A nanobody against a brachyury-like protein from Centruroides

This site mixes exposed hydrophobic side chains with arginines, lysines and a few acidic residues. A binder has to cover the oily parts without stranding the neighboring charges away from water. The target is a brachyury-like protein from Centruroides, and the binder is a 112-residue nanobody. None of these binders has been made or tested, and all structures and binding effects are predictions.

Target: MNSENNSIENNLVDSELWKTFHFQNNKMILTKAGRRMFPVVRLRIKCLDPNSMYNVALVFVSIDKHKWRYMNGFWFTSGPAEPQPSQDDQMTYIHPESPNFGSHLMSKDISFSKVKLTDKCNKTNGIVLNSLHKYKTKIVIEEVRPGCANRAVATIDFSITTFYAVTAYQSAVTA

Starting nanobody: EVQLVESGGGLVQAGGSLRLSCVASGIISSEYLRAWYRQPPGNERDWVATIEDGKAVYADSVKGRFTVSRDNAKNTLYLQMNSLEPEDTATYYCWDVDNDIWGQGTLVTVSS

The two are predicted to dock like this:
Amino acid sequence: MNSENNSIENNLVDSELWKTFHFQNNKMILTKAGRRMFPVVRLRIKCLDPNSMYNVALVFVSIDKHKWRYMNGFWFTSGPAEPQPSQDDQMTYIHPESPNFGSHLMSKDISFSKVKLTDKCNKTNGIVLNSLHKYKTKIVIEEVRPGCANRAVATIDFSITTFYAVTAYQSAVTA
Amino acid sequence: EVQLVESGGGLVQAGGSLRLSCVASGIISSEYLRAWYRQPPGNERDWVATIEDGKAVYADSVKGRFTVSRDNAKNTLYLQMNSLEPEDTATYYCWDVDNDIWGQGTLVTVSS
Repeated sequence: MNSENNSIENNLVDSELWKTFHFQNNKMILTKAGRRMFPVVRLRIKCLDPNSMYNVALVFVSIDKHKWRYMNGFWFTSGPAEPQPSQDDQMTYIHPESPNFGSHLMSKDISFSKVKLTDKCNKTNGIVLNSLHKYKTKIVIEEVRPGCANRAVATIDFSITTFYAVTAYQSAVTA
Repeated sequence: EVQLVESGGGLVQAGGSLRLSCVASGIISSEYLRAWYRQPPGNERDWVATIEDGKAVYADSVKGRFTVSRDNAKNTLYLQMNSLEPEDTATYYCWDVDNDIWGQGTLVTVSS
């Protein structure tokens, strides 16, 4: 039996941009109202069934058991990670063009330009993260079938999308 | 709605310089984050440089030769390109990240 990551090809657009930010200890700003990401996760998807329906989602994953602190130009662990402020379904951003046909999703880059990151529960439609914690992103593609539970068809993990979540103040201090 | 217009492209000899401009019009989001990309002939569009919160970040291929800057009073993003090489030949685009809007591009041709 094939794995849930069948032969669907999934390329992160702007990999050089992401690598550049990754090597500079990438940060993503959290605000009360929600702040959009830069870099933006953009994908080029191949090998879907053109006539099947899919959801494409961006999932935020806590990558270690640590809270962090920035001091003298370096990041250090400062203690155990705080509990995530929300459950898994609130760590998932379903792309607004989902669900859609494979033909549509393969016809252009799929851009997560509208996702917003926040540190405040119950204020926005944003993804709620803990400041001074490390995250990465992954893509989950599910087939949508009438009368059936969705079937996972691809999970693609992007290690170069690792970032420290920071407030606007923390971003200025860690510049 | 934001509209972006690039200008300043042209033909230049290797070793020469050009300054590109990207003028933004319309309602500007609270974040004026913009980036320069380029599309060499027959190739995909590649990231060149970004300015965010006054900090510039560059692709390795242009670091030290290109400088991105912004004039907020004129809603203009600049790309100063020095020590141009034939490999810099491309159509250059600016990108409004917040609105996912591209300009129409300006062609830079660097002859050897």

Numbering is sequential along each chain and follows no antibody scheme. Every mutation is in the binder, and each candidate is built on and compared with the best design so far, called the template.

The first candidate is V57F, in CDR2, where valine rests against T20 and F21 on a target helix. Modeling suggests that the binder gains affinity. Phenylalanine keeps both contacts and reaches target Q24, while binder E52 now meets target F21 and binder D53 hydrogen-bonds to target S171. The larger ring probably covers more of the helix and helps seat the loop. V57F enters the template.

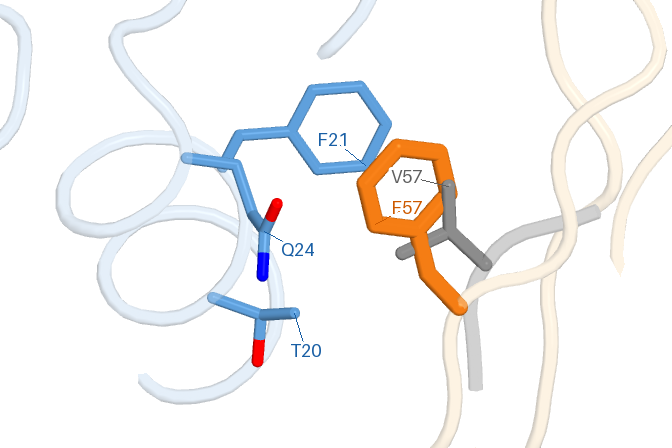
V57F beside target T20, F21 and Q24, with the old side chain gray, the new one orange and target residues blue. In every panel, a dashed line is a polar contact in that particular model; the description keeps to bonds found in a majority of the models.

D98H changes a CDR3 aspartate that packs and forms a salt bridge with target R36, and makes backbone hydrogen bonds to target R36 and K114. Set against the template, the variant is predicted to bind tighter. Histidine still packs on R36, hydrogen-bonds to the backbone of target M37, and uses its own backbone to bond with target S113 and K114. This network apparently outweighs the lost salt bridge. D98H is carried forward.

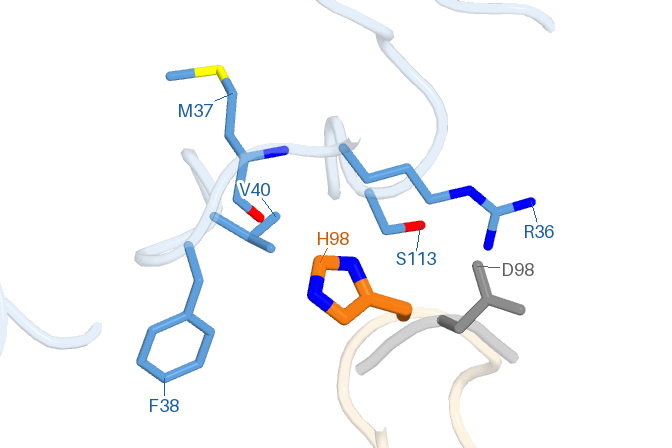
D98H with target R36, M37, F38, V40 and S113.

F57V replaces the ring lying on target T20, F21 and Q24. On evaluation, this binder is expected to bind more weakly than the template. Valine misses Q24, and the contacts from binder E52 to target F21 and binder D53 to target S171 disappear. This mirrors the first candidate, suggesting that the ring also helps alongside H98. F57 stays.

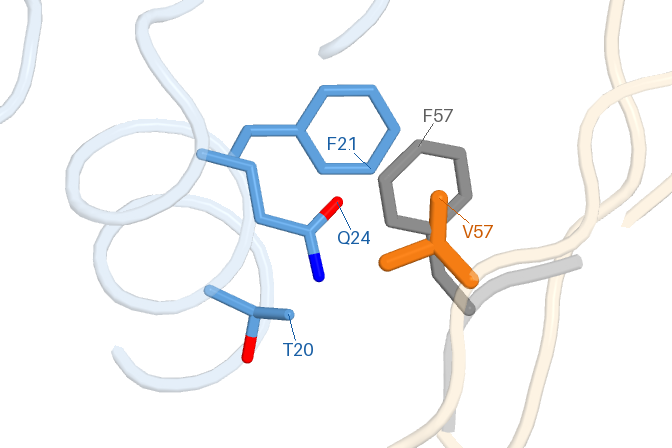
F57V with target T20, F21 and Q24.

H98K replaces the histidine that engages target R36, M37, S113 and K114. In summary, the prediction is a setback. Lysine only grazes R36 and loses the hydrogen bonds, although binder W95 picks up target V40. A flexible, positive side chain is probably ill suited to a spot flanked by arginine and lysine. H98 stays.

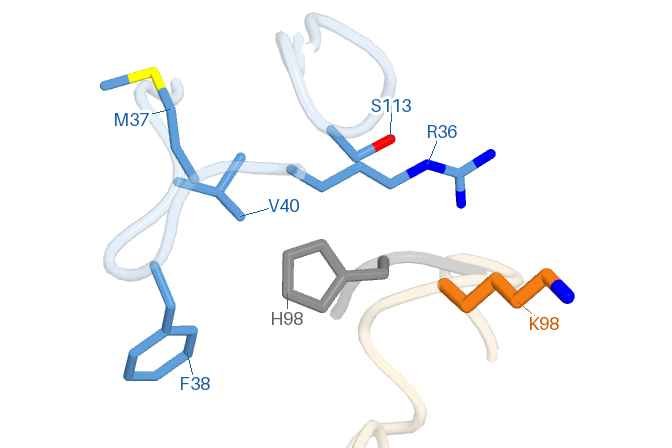
H98K with target R36, M37, F38, V40 and S113.

Y58L alters a CDR2 tyrosine that just brushes target T20. The computed outcome, relative to the template, is a wash. Leucine makes the same faint contact, so the ring seems to add little. The template keeps Y58.

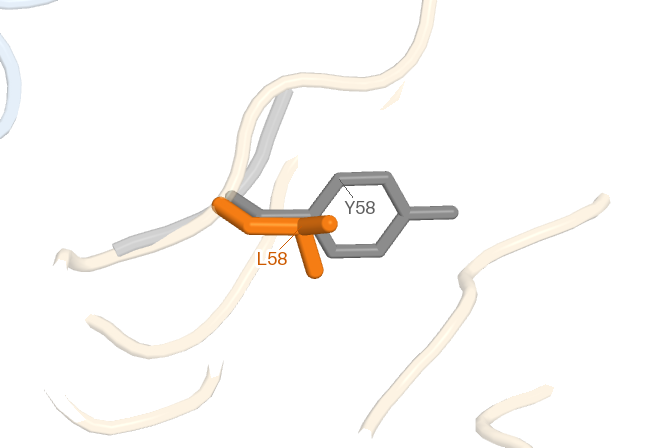
Y58L, with no target residue near enough to draw.

T50F changes a CDR2 threonine that sits against target F38. Owing to this mutation, the modeled complex weakens sharply. Phenylalanine touches both F21 and F38 of the target, but binder E52 loses those same two partners and binder D53 loses target S171. The ring likely crowds its neighbors out of position. T50 is retained.

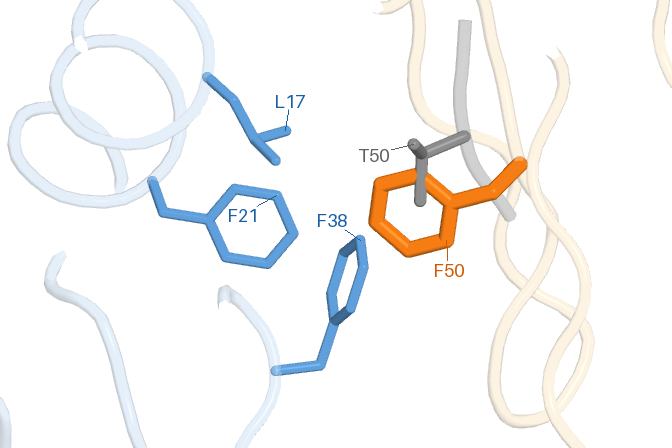
T50F with target L17, F21 and F38.

Y58F removes the hydroxyl from the tyrosine that skims target T20. Modeling suggests that the binder retains its affinity. The contact remains marginal, and with three side chains performing alike, this position appears peripheral. The template is unchanged.

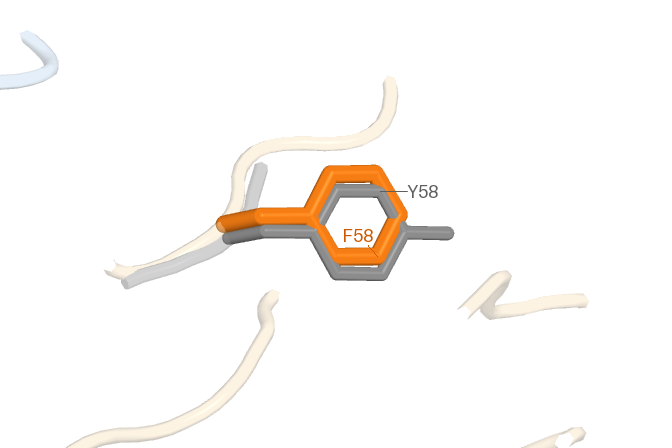
Y58F, with no target residue close enough to show.

E52W replaces a CDR2 glutamate lying against target F21 and F38. Compared with the template, the variant is predicted to bind tighter. Tryptophan keeps both phenylalanines and extends to K27 and I29 on a target strand. A broad indole plausibly suits this largely nonpolar surface better than a carboxylate, which is costly to strip of water. E52W joins the template.

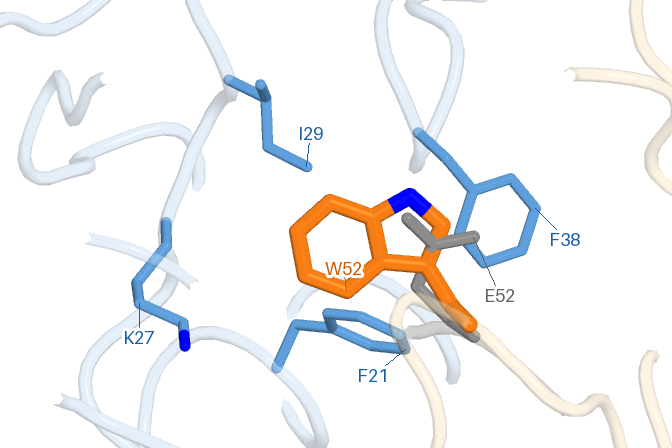
E52W with target F21, K27, I29 and F38.

E31I changes a CDR1 glutamate that lies along target R35 and forms a salt bridge with it. When evaluated, this binder is expected to bind far more weakly than the template. Isoleucine finds no lasting contact. Binder W52 loses target I29, and binder H98 trades its bond to target M37 for a backbone bond to target R36, while binder V97 gains target V40. The charge pair may anchor this edge and keep the other loops in place. E31 stays.

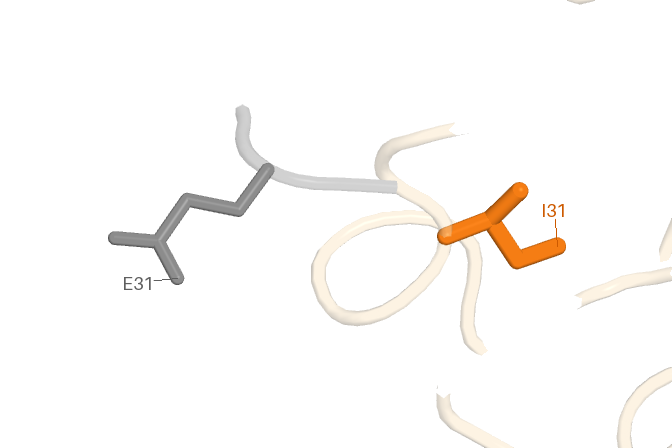
E31I, with the old binder superimposed on the new pose and no target residue near enough to draw.

H98D puts aspartate in place of the histidine contacting target R36, M37, S113 and K114. The predicted result is a setback. Aspartate makes only a backbone hydrogen bond to R36, and elsewhere binder T50 gains target F21. Since both charged residues trail histidine, its shape and hydrogen bonding seem to matter more than charge complementarity. H98 remains.

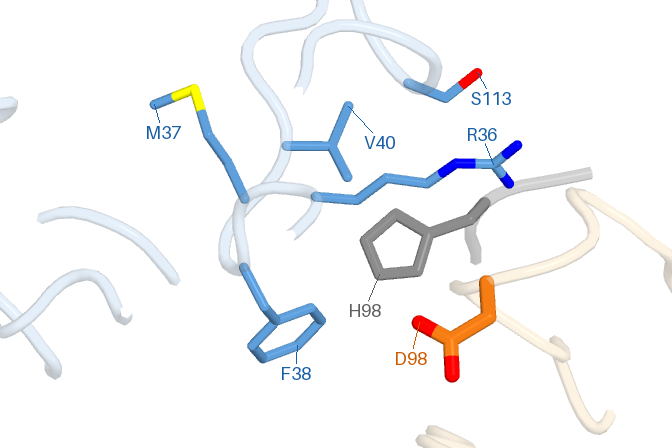
H98D with target R36, M37, F38, V40 and S113.

K55Q alters a CDR2 lysine resting on A175, the last residue of the target sequence. Against the template, the computed outcome is a wash. Glutamine lightly touches target Q24 instead, and binder D53 gains target I29. The contact with the chain end is probably worth little. K55 is kept.

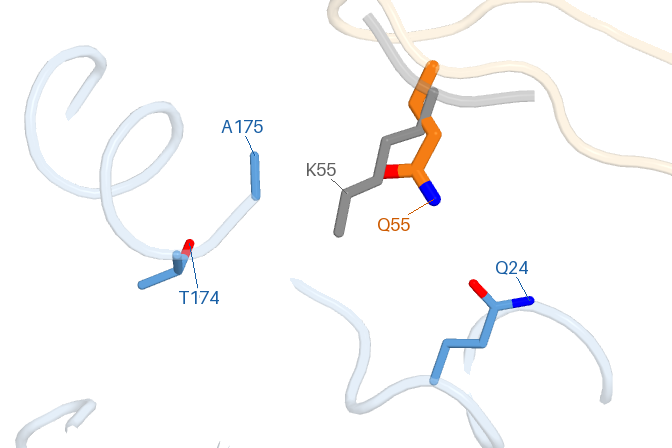
K55Q with target Q24, T174 and A175.

V97N changes a CDR3 valine that packs against target F38. With this mutation, the modeled complex weakens greatly. Asparagine still touches F38 and hydrogen-bonds to the target M37 backbone. Binder W95 gains target F38 and V40, and binder H98 gains a backbone bond to target R36. However, binder E31 loses its hold on target R35, salt bridge included, and binder L33 leaves F38. A polar amide on this hydrophobic patch may shift the binder at the expense of CDR1. V97 stays.

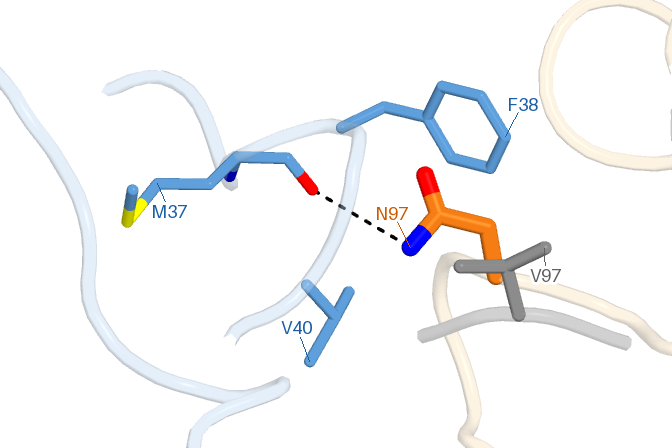
V97N with target M37, F38 and V40.

D100H replaces a CDR3 aspartate in only glancing contact with target S111. Modeling suggests that the binder loses much of its affinity. No reliable bound arrangement emerges, so there are no new contacts to interpret, and the faint original contact does not explain the loss. The aspartate might support the loop's shape or complement the basic surface nearby. D100 is retained.

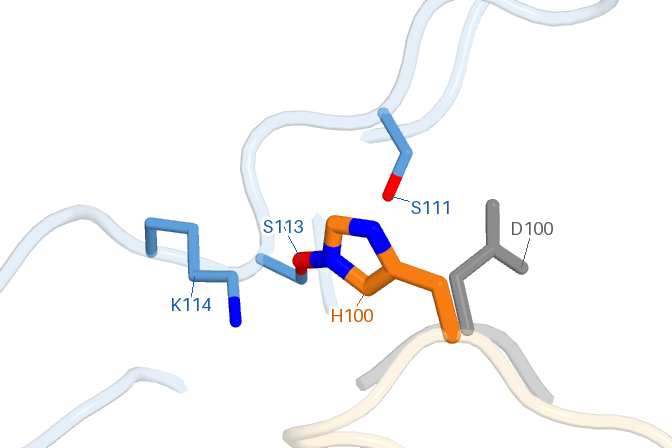
D100H with target S111, S113 and K114.

G54D adds a side chain at a CDR2 glycine that has no consistent target contact. Variant and template are predicted to bind about the same. Aspartate also finds no partner and presumably faces solvent. G54 stays.

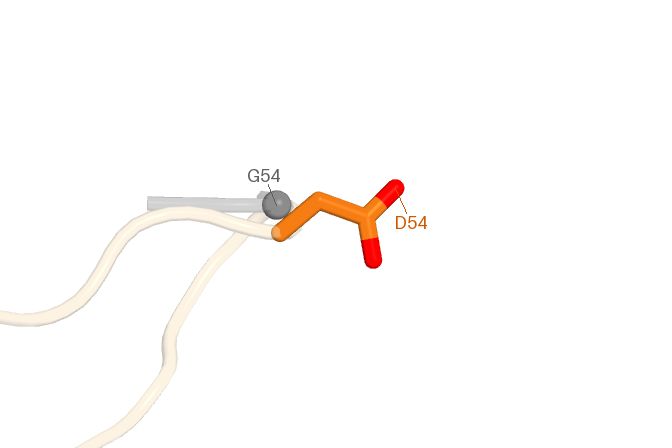
G54D, with no target residue close enough to draw.

F57L replaces the ring that, in the current template, touches target F21 and Q24. On evaluation, this binder is expected to bind more weakly. Leucine reaches only F21, and binder W52 loses target K27 and I29. Like valine, leucine seems to lack the reach needed to cover the helix and support the rest of CDR2. F57 is kept.

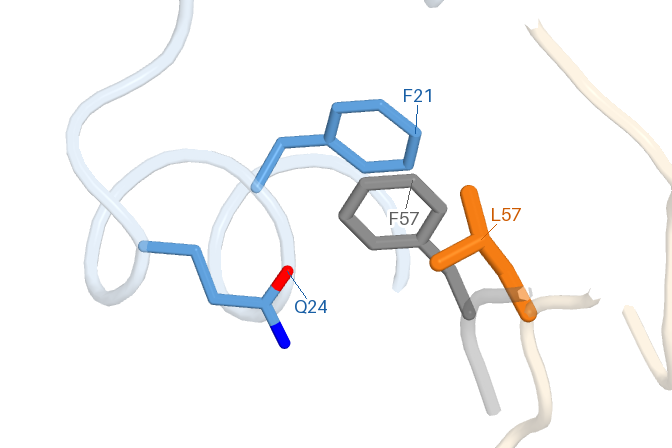
F57L with target F21 and Q24.

Y32S shrinks a CDR1 tyrosine with no stable target contact. In summary, the change is predicted to be neutral. Serine makes no contact either. Binder E31 loses its packing against target R35, apparently at little cost, and its salt bridge is not among the losses. The template keeps Y32.

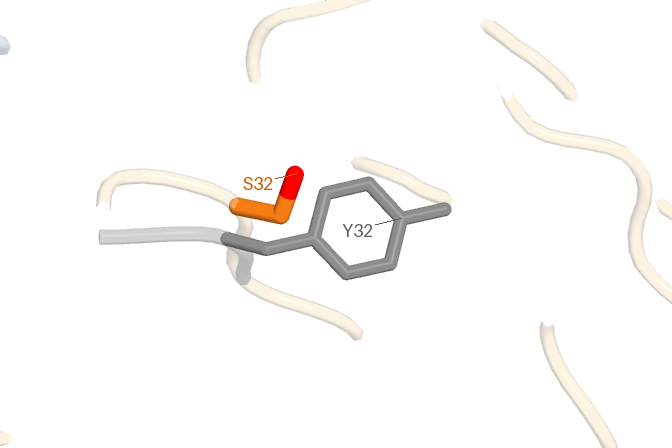
Y32S, with no target residue near enough to show.

The best design is V57F/D98H/E52W. It is predicted to bind far better than the starting nanobody, and its interface is modeled with confidence.

Final nanobody: EVQLVESGGGLVQAGGSLRLSCVASGIISSEYLRAWYRQPPGNERDWVATIWDGKAFYADSVKGRFTVSRDNAKNTLYLQMNSLEPEDTATYYCWDVHNDIWGQGTLVTVSS

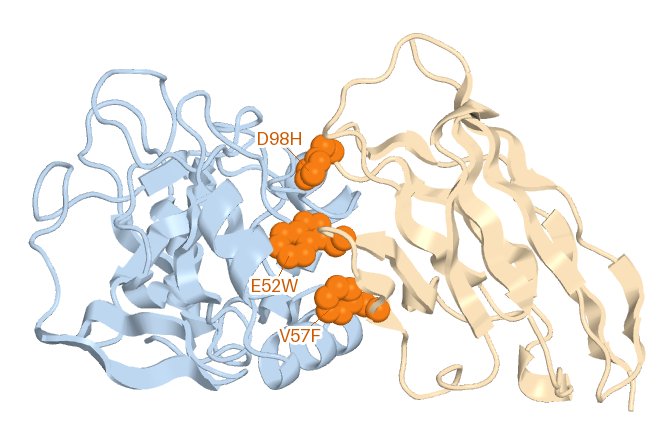
The whole final complex, with the target pale blue, the binder pale orange and side chains that differ from the start as orange spheres.

The predictions favor a binder that covers the hydrophobic surface around target F21, I29 and F38 with large aromatics at binder positions 52 and 57. Beside them, they favor a small residue at 50 and a nonpolar one at 97, with binder L33 also resting on F38. At the basic rim, they favor glutamate at 31 to pair with target R35, and histidine at 98 to hydrogen-bond with target M37, S113 and K114. Aspartate is preferred to histidine at 100, for unclear reasons.

Other modeled contacts were never probed by mutation. Binder Y37, E44 and W47 in the framework meet target D14, R44 and the L17/T20 pair, respectively. Binder D53 pairs with target K27, W95 packs on target R42, and N99 bonds to target K114. Binder positions 32, 54, 55 and 58 tolerate the substitutions tried. The predictions argue against a bulky ring at 50, smaller aliphatic residues at 57, a polar amide at 97, either charge at 98, and giving up the salt bridge at 31.